# Tuning an antibody against human Thy-1

The starting design is an antibody Fv that sits across a patch of strands and loops on the Ig-like V-type domain of human Thy-1 membrane glycoprotein.

Target: QKVTSLTACLVDQSLRLDCRHENTSSSPIQYEFSLTRETKKHVLFGTVGVPEHTYRSRTNFTSKYNMKVLYLSAFTSKDEGTYTCALHHSGHSPPISSQNVTVLRDK

Starting design: VH: EVHLVESGGGLVQPGRSLRLSCAASGFTFSSSFMHWVRQAPGKGLEWVSDIDIDGRNSGYADSVKGRFTVSRDNAKNSLYLQMNSLRGEDTAIYYCAKEGGFNSPNANNRMDVWGQGTTVTVSS VL: DIQMTQSPILLSASVGDRVTITCRASQSIGHELNWYQQRTNGSPRLLIYAADRLQSGVPSRFSGSGSGTDFTLTINSLQPDDEADYYCQQSADDIPYTFGAGTRLEIK

Here is the predicted structure of the unmutated complex.
């Protein structure tokens, strides 16, 4: 029950995040994508924290078996930073596992 | 135009087997997740199974796990559901459905095109 | 499993009315909720996905709202062919995807 990788790439000015994880237990797992820049966390999507309103129109999500994919459209330098994928049991538990990836346009 | 056509339904006795097919056209079948959803007479929709783009991963509702097997043949643009050890509660219209937007910026887990359904009746 | 509770079970309204159907999830599903329409003897048809996004080809009198556990489908200015069953469906957990029990909308 852990995040095994988080990878990022640009697809037509959209950031695609691939969050791979182990198979979950019988309980539905909760998850959260966030961006940290300048030490401040911004919740982008998920079932744990409340996503910031400004990302609602820019995010698309799909989940299949062991992979969660988030697209963030219209990627600009304001979106550069460290992205985190976190898994939780129950919405109030600390994360059981997380991975991060730092995204900068010039790599 | 995206089109899904189910076939293979019929009347069978409890304990017997039946194989459903879903023929797909009008889209790149090998790039889409596919679903089976059923509807018992006078009841609501119940998700049955899904399968990933290459068939390596699949999921099942607890009510059918161990008895039903989903598969696909991407060369024939076809989705299948093998139903073994059928019970009365499996009586339903069975729909195949296409998931929209996978592997694109418009991705979301939604069933955006459905077939017309094929009826399975399990009765003594 | 995430349970989806729809209300009302049956709704009767007139052409031109505005109607609201609600759906509640047993745990947070974020925005991962879809709405489907099924006319008598018809197949389900996707109306709304991701809680509030309108599917291509669906009239703008249909709209969705909500997040977390509470969601709403609104139909403005009812038309005769809106008579149907309506289902919500969560897509936050893919095994199993779960549907609400349905709402029957009768016109007149």
């Amino acid at each position: 029950q852990k995040v095994t990788s988080l990878t990022a790439c640009l697809v037509d000015q959209s950031l695609r995040l691939d969050c791979r994880h182990e198979n979950t237990s019988s309980s539905p797992i909760q998850y959260e994508f966030s961006l940290t820049r300048e030490t401040k966390k911004h919740v982008l999507f998920g079932t744990v924290g409340v996503p910031e309103h400004t990302y609602r129109s820019r995010t698309n999500f799909t989940s299949k078996y062991n992979m969660k994919v988030l697209y963030l459209s219209a990627f600009t330098s304001k979106d550069e930073g460290t992205y985190t994928c976190a898994l939780h049991h129950s919405g109030h538990s600390p994360p059981i596992s997380s991975q991060n990836v730092t995204v900068l346009r010039d790599k | 135009e995206v089109h899904l056509v189910e076939s293979g339904g019929g009347l069978v006795q409890p304990g017997r087997s039946l194989r459903l097919s879903c023929a797909a056209s009008g889209f790149t079948f090998s790039s889409s997740f596919m679903h089976w959803v059923r509807q018992a007479p006078g009841k609501g929709l119940e998700w049955v199974s899904d399968i990933d783009i290459d068939g390596r991963n699949s999921g099942y509702a607890d009510s059918v796990k161990g008895r039903f097997t989903v598969s696909r043949d991407n060369a024939k643009n076809s989705l299948y559901l093998q139903m073994n050890s059928l019970r009365g509660e499996d009586t339903a219209i069975y729909y195949c459905a296409k998931e929209g937007g996978f592997n694109s910026p418009n991705a979301n887990n939604r069933m955006d095109v459905w077939g017309q359904g094929t009826t399975v009746t399990v009765s003594s | 499993d995430i349970q989806m509770t729809q209300s009302p079970i049956l709704l009767s309204a007139s052409v031109g009315d505005r109607v609201t159907i609600t759906c509640r999830a047993s745990q947070s599903i974020g925005h991962e909720l879809n709405w489907y329409q099924q006319r008598t003897n018809g197949s389900p048809r996707l109306l709304i996905y991701a809680a509030d996004r309108l599917q291509s080809g669906v009239p703008s009198r249909f709209s969705g709202s909500g997040s977390g556990t509470d969601f709403t489908l609104t139909i403005n200015s009812l038309q005769p062919d809106d008579e149907a069953d309506y289902y919500c469906q969560q897509s936050a957990d893919d095994i199993p995807y779960t549907f609400g029990a349905g709402t029957r909308l009768e016109i007149k």

Numbering runs sequentially along each chain rather than following an antibody scheme. Every structure here is computed, and every effect comes from comparing predicted interfaces, not from measurement.

The heavy chain gathers around target K64 and Y65, with its CDR-H3 loop reaching over T62 toward Y71 and R16. The light chain covers target P28, the aromatic trio Y31, F45 and F61, and R56 on a helix. Each mutant is compared with the parent sequence, meaning the best design so far.

## Target R56 and the strand through K64

The first mutant combines light-chain H31Q and D52Q. H31 rests against target R56, and D52 forms a salt bridge with it. Once these changes are introduced, the predicted interaction weakens sharply, and the model cannot place the antibody reliably. Losing both a ring and a negative charge beside the arginine may be responsible.

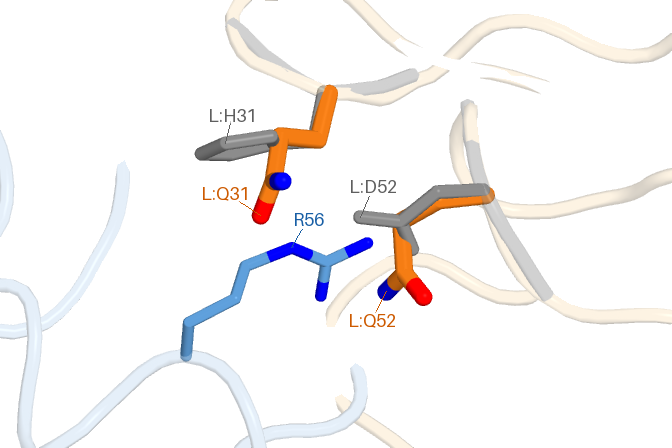
Light-chain H31Q and D52Q near target R56, overlaid on the parent's pose, with old side chains gray, new ones orange and target residues blue. Throughout, dashed lines are the polar contacts of just the one model drawn; the text counts only contacts that most of the models share.

Heavy-chain E99Y replaces a salt bridge to target K64, while heavy-chain S104G alters a residue whose backbone hydrogen-bonds to target Y71. In terms of predicted binding, the pair is neither a gain nor a loss, and the parent sequence stays. Y99 lies against the lysine, heavy-chain H35 picks up a hydrogen bond to it, and glycine keeps the backbone bond. That salt bridge seems replaceable.

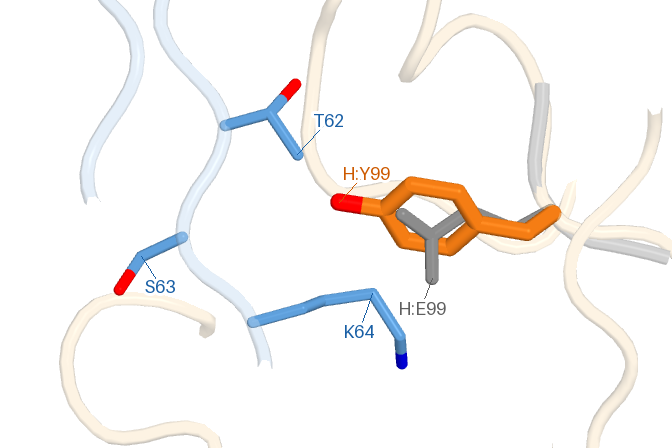
Heavy-chain E99Y with target T62, S63 and K64.

Heavy-chain S104D comes with N109R, at an asparagine that hydrogen-bonds to target T62 and the backbone of S63. Predicted binding worsens greatly, with no dependable pose. Arginine may be too long for that niche and would bring positive charge near target K64, though the aspartate could also be at fault.

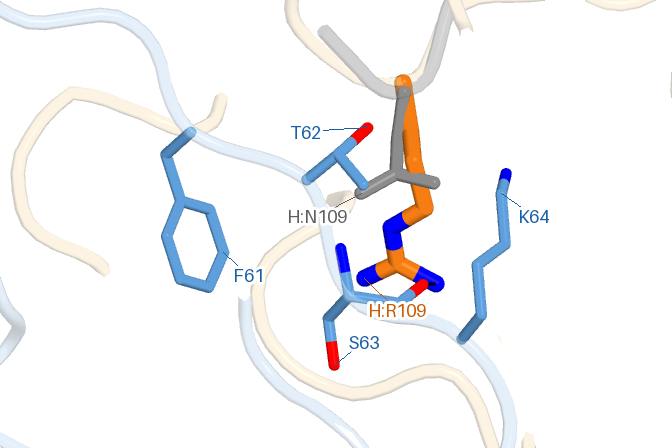
Heavy-chain N109R with target F61, T62, S63 and K64.

## Around target Y65

Heavy-chain N57 lies against target Y65, and light-chain A92 meets target Y31, each with a backbone hydrogen bond. Once N57I and A92V are introduced, the modelled interaction becomes far weaker and the pose uncertain. Both new side chains branch close to the backbone, which could crowd those bonds.

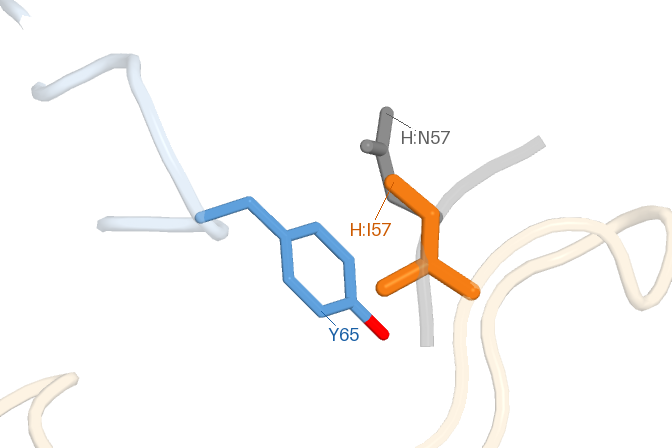
Heavy-chain N57I beside target Y65.

The next mutant pairs heavy-chain N57R, at that same Y65 contact, with heavy-chain N108S, which only grazes target F61. For computed binding, this is an improvement, and both changes enter the parent sequence. R57 keeps the Y65 contacts and adds a hydrogen bond to target N66, while S108 stays peripheral. Arginine's flexible stem and polar tip plausibly suit this spot, although its effect is not isolated.

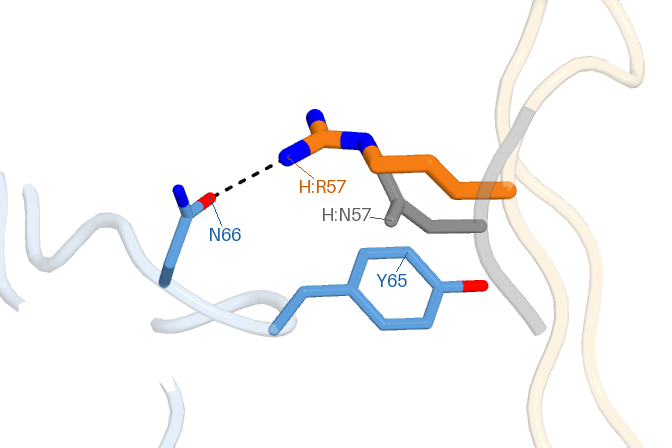
Heavy-chain N57R with target Y65 and N66.

Heavy-chain I51D joins light-chain G30N and I95L. I51 brushes target Y65, I95 packs against it, and G30 skims target G46 and T47. Binding is predicted to worsen severely, and no convincing complex emerges. These modest contacts explain little, but a charge replacing isoleucine, or the loss of glycine's flexibility, could distort a loop.

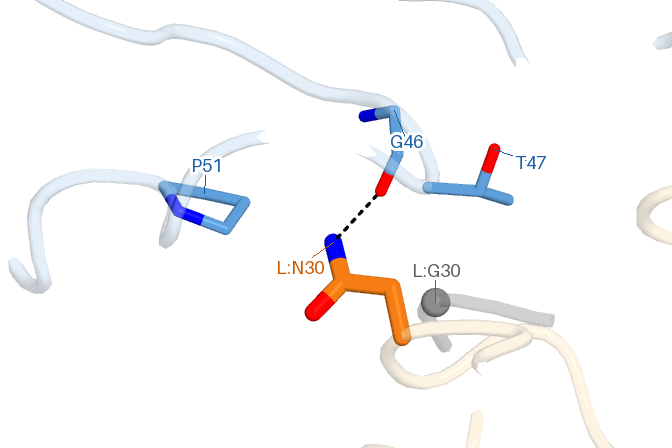
Light-chain G30N with target G46, T47 and P51.

## The rim near target N60 and T47

Heavy-chain S104R and N106A alter residues now in slight contact with target Y71 and N60, respectively, while light-chain H31E removes the ring against target R56. With all three introduced, the predicted interaction weakens drastically and the pose is unresolved. An acid near R56 is evidently no guarantee, though any of the changes could be to blame.

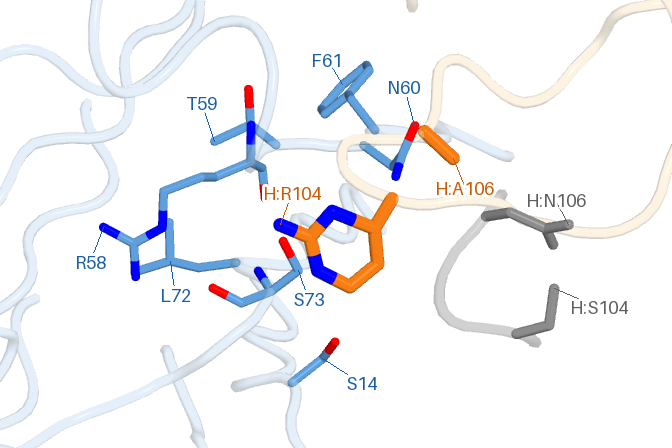
Heavy-chain S104R and N106A overlaid on the parent's pose, near target N60, F61 and their neighbors.

Light-chain S28A and I29T come with heavy-chain S58A. S28 hydrogen-bonds to target Q30 and the T47 backbone, whereas I29 only skirts target T47 and S58 target Y65. In modelled binding, this is a step backward. A28 makes neither bond and the other two positions remain marginal, so the missing serine hydroxyl is a likely cause.

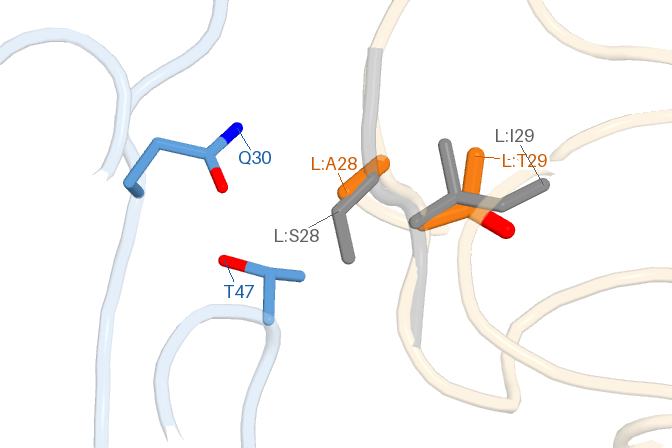
Light-chain S28A and I29T with target Q30 and T47.

## The heavy-chain loops and the edge of CDR-L2

The next changes are heavy-chain F33Y, R57F and S108D. F33 sits against target K64 and Y65, R57 engages Y65 and N66, and S108 lightly touches F61 and T62. Expected binding worsens markedly, leaving no trustworthy pose. Phenylalanine cannot supply arginine's side-chain hydrogen bonds, and the added hydroxyl or charge may also fit poorly.

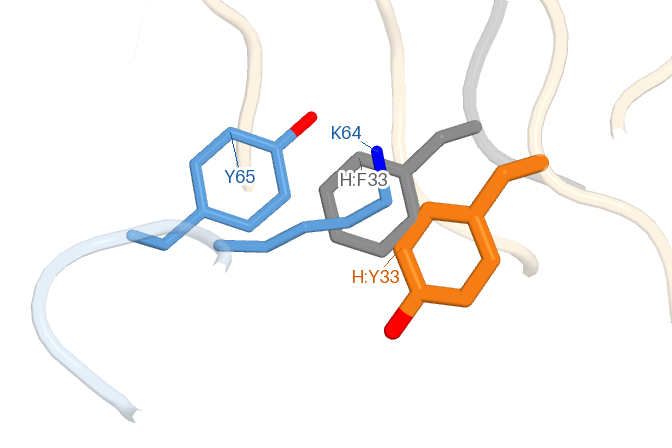
Heavy-chain F33Y with target K64 and Y65.

Heavy-chain G59N and S104L enlarge residues at the fringes of target Y65 and Y71, respectively. Once they are introduced, the computed interaction weakens greatly. N59 packs against Y65 and L104 against N60 and Y71, but heavy-chain F33 loses Y65, and light-chain S28 and R53 lose hydrogen bonds to target Q30 and N60. The extra bulk appears to displace established contacts.

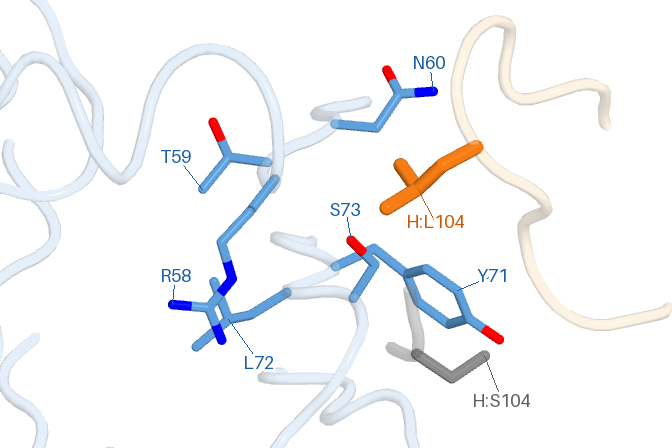
Heavy-chain S104L near target N60 and Y71, with the parent overlaid on the mutant's pose.

Heavy-chain I51Y, at the margin of target Y65, accompanies light-chain R53K. R53 hydrogen-bonds to target N60 and the backbones of R56 and T59, despite the nearby like charge of R56. For predicted binding, this is a long step backward, with no settled pose. Lysine probably cannot reproduce arginine's spread of bonds, and tyrosine may crowd CDR-H2.

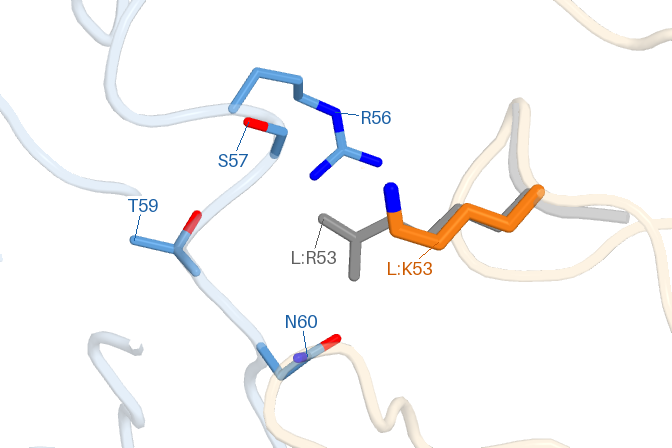
Light-chain R53K overlaid on the parent's pose, with target R56, S57, T59 and N60.

## The aromatic patch at target F45

Light-chain H31Y and E32I come with heavy-chain E99M. H31 leans on target R56, E32 lies against target F45 and F61, and E99 pairs with target K64. Predicted binding improves, and all three changes join the parent sequence.

Light-chain Y31 spans target F45, P51 and R56 and hydrogen-bonds to T59, while I32 nestles among target Y31, F45 and F61. M99 makes no lasting contact, and heavy-chain R57 loses its bond to target N66. The gain probably comes from covering an oily patch with a larger ring and a hydrophobe in place of an acid. A ring at position 31 is also what the glutamine and glutamate mutants lacked.

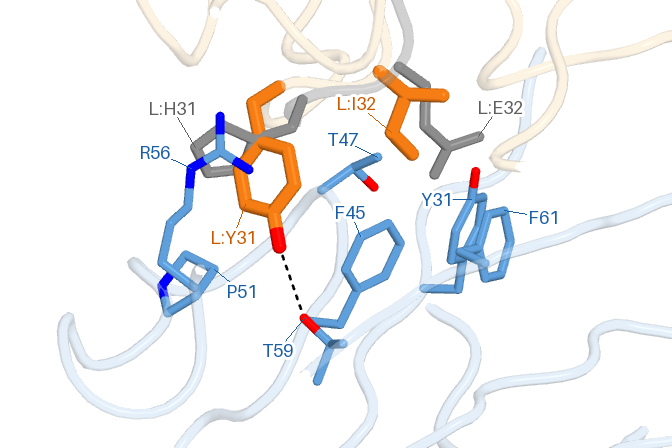
Light-chain E32I and H31Y with target Y31, F45, P51, R56, T59 and F61.

## From target V69 back to K64

Heavy-chain F102L is combined with light-chain S28T and G30R. F102 now covers target T62, K64, M67 and V69, with backbone bonds to R16 and Y71. S28 bonds to target Q30 and T47, and G30 passes close to G46 and T47. With these changes, the predicted interaction weakens steeply and no reliable pose remains. Leucine may underfill the phenylalanine's site, or the bulkier CDR-L1 may not fit.

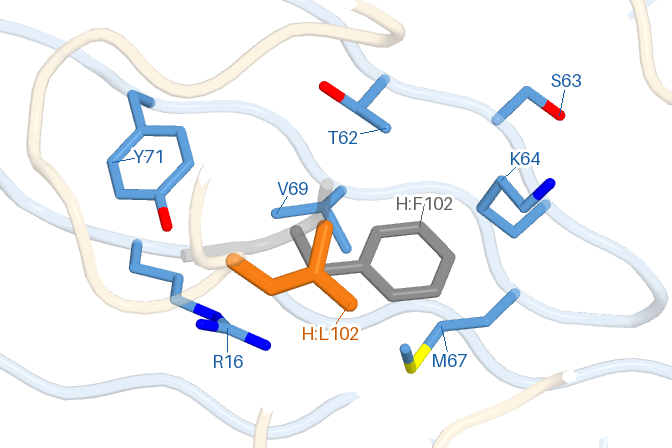
Heavy-chain F102L with target R16, T62, K64, M67, V69 and Y71.

Heavy-chain F33W enlarges the ring against target T62, K64 and Y65, and light-chain P96I replaces a residue with no steady target contact. In terms of modelled binding, the pair is an improvement, and both are carried forward. W33 touches the same residues, and I96 still stays clear. Nearby, light-chain D94 trades its salt bridge with target K64 for one with K68 and gains hydrogen bonds to S63 and the K64 backbone. The broader ring may pack better, or removing proline may let CDR-L3 settle.

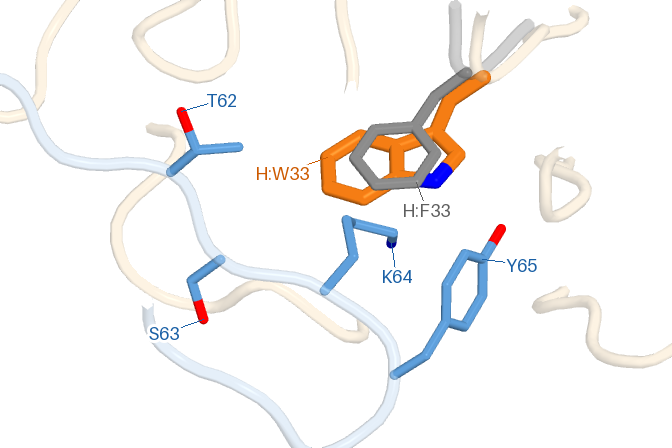
Heavy-chain F33W with target T62, S63, K64 and Y65.

Heavy-chain D50L removes a salt bridge to target K64 and a hydrogen bond to Y65, while heavy-chain S104I alters the glancing contact with target Y71. Computed binding worsens substantially. Neither new residue holds a contact, and heavy-chain I51 and D52 lose their backbone bonds to Y65. D50 probably anchors this loop, though position 104 clouds the reading.

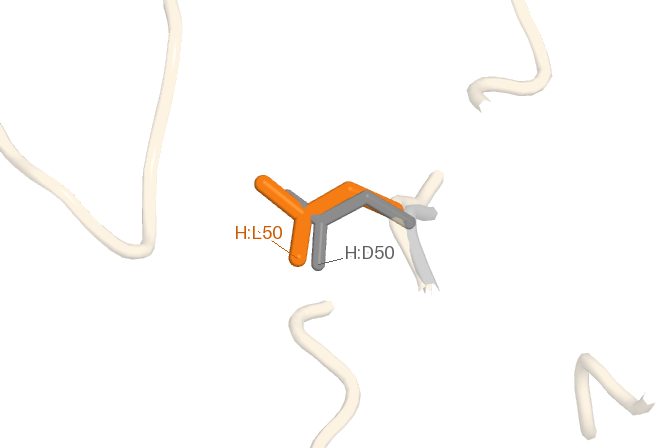
Heavy-chain D50L, with the parent overlaid on the mutant's pose and no target residue near enough to draw.

## CDR-L3 and its neighbors

Light-chain S28T alters the serine bonded to target Q30 and T47, and light-chain D93W replaces a residue that just reaches target P28. Once both are introduced, the modelled interaction weakens considerably. W93 packs against target P28 and I29 and bonds to the latter's backbone, but T28 loses Q30 and heavy-chain W33 loses target Y65. The new packing may pull the antibody out of register.

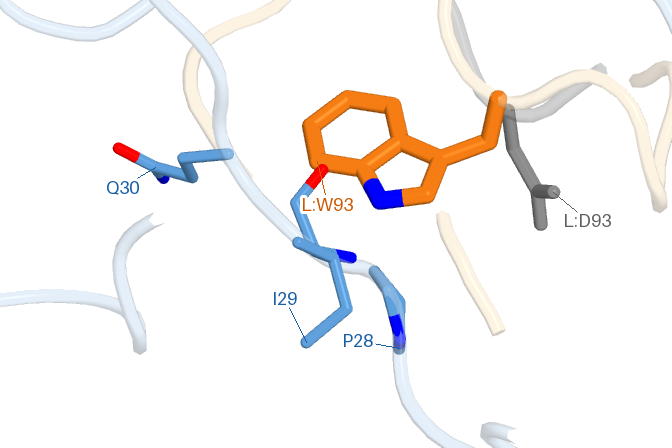
Light-chain D93W with target P28, I29 and Q30.

Light-chain A92I and D94Y change the residue with a backbone bond to target Y31 and the aspartate engaging target S63, K64 and K68. For predicted binding, this is a major setback, and the pose is undetermined. Tyrosine cannot form the salt bridge, and isoleucine, like valine earlier, may be too bulky at position 92.

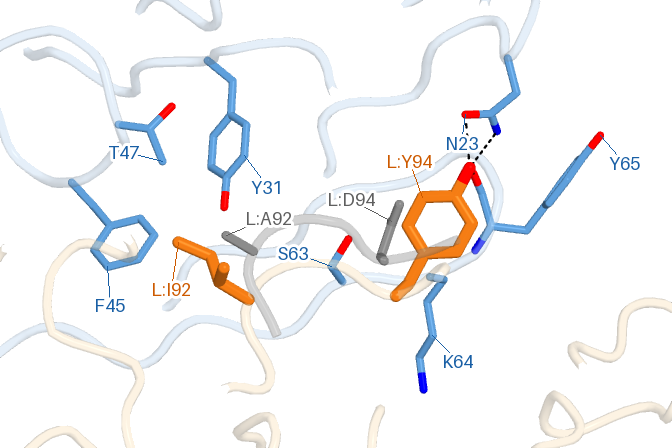
Light-chain D94Y and A92I near target Y31, F45, S63, K64 and Y65.

Light-chain I32D and Y97N come with heavy-chain N106G. I32 sits among the target's aromatic trio, Y97 brushes target S63 and K64, and N106 grazes target N60. Predicted binding worsens heavily. D32 hydrogen-bonds to target Y31 and keeps F61 but loses F45, while N97 and G106 remain marginal. Light-chain A92 and D94 also lose contacts. As with the original glutamate, an acid seems ill suited to this patch.

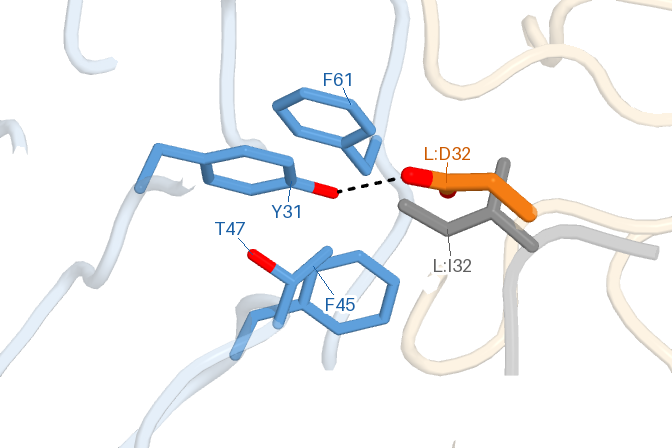
Light-chain I32D with target Y31, F45, T47 and F61.

## What Thy-1 asks of a binder

The best design carries heavy-chain F33W, N57R, E99M and N108S with light-chain H31Y, E32I and P96I. Its modelled interface is confident, and its predicted binding is far better than the start's.

Final design: VH: EVHLVESGGGLVQPGRSLRLSCAASGFTFSSSWMHWVRQAPGKGLEWVSDIDIDGRRSGYADSVKGRFTVSRDNAKNSLYLQMNSLRGEDTAIYYCAKMGGFNSPNASNRMDVWGQGTTVTVSS VL: DIQMTQSPILLSASVGDRVTITCRASQSIGYILNWYQQRTNGSPRLLIYAADRLQSGVPSRFSGSGSGTDFTLTINSLQPDDEADYYCQQSADDIIYTFGAGTRLEIK

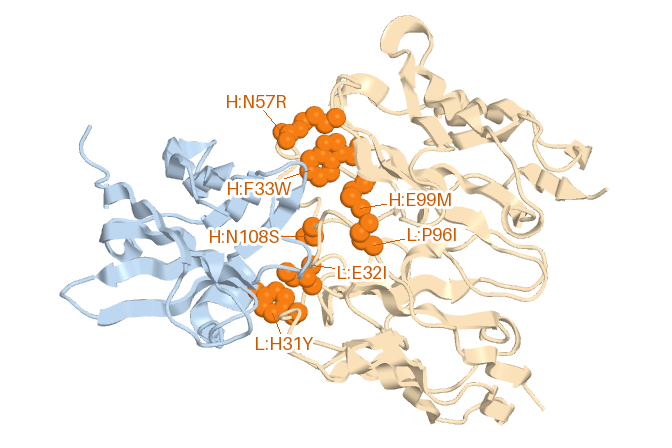
The final complex, with the target pale blue, the antibody pale orange and side chains that differ from the start as orange spheres.

Because the changes came in groups, preferences at single positions are inferences. The predictions favor hydrophobic cover for target Y31, F45 and F61, supplied by tyrosine and isoleucine at light-chain 31 and 32. Around target K64 and Y65, they favor a large aromatic at heavy-chain 33, aspartate at 50 and arginine at 57, with phenylalanine at 102 reaching M67 and V69. The acid at heavy-chain 99 appears dispensable.

They also favor keeping the light chain's polar anchors: S28 for target Q30 and T47, D52 and R53 around target R56, and D94 for target S63, K64 and K68. They disfavor acids at light-chain 32, stripping the charges from those anchors, and added bulk at heavy-chain 104 or light-chain 92.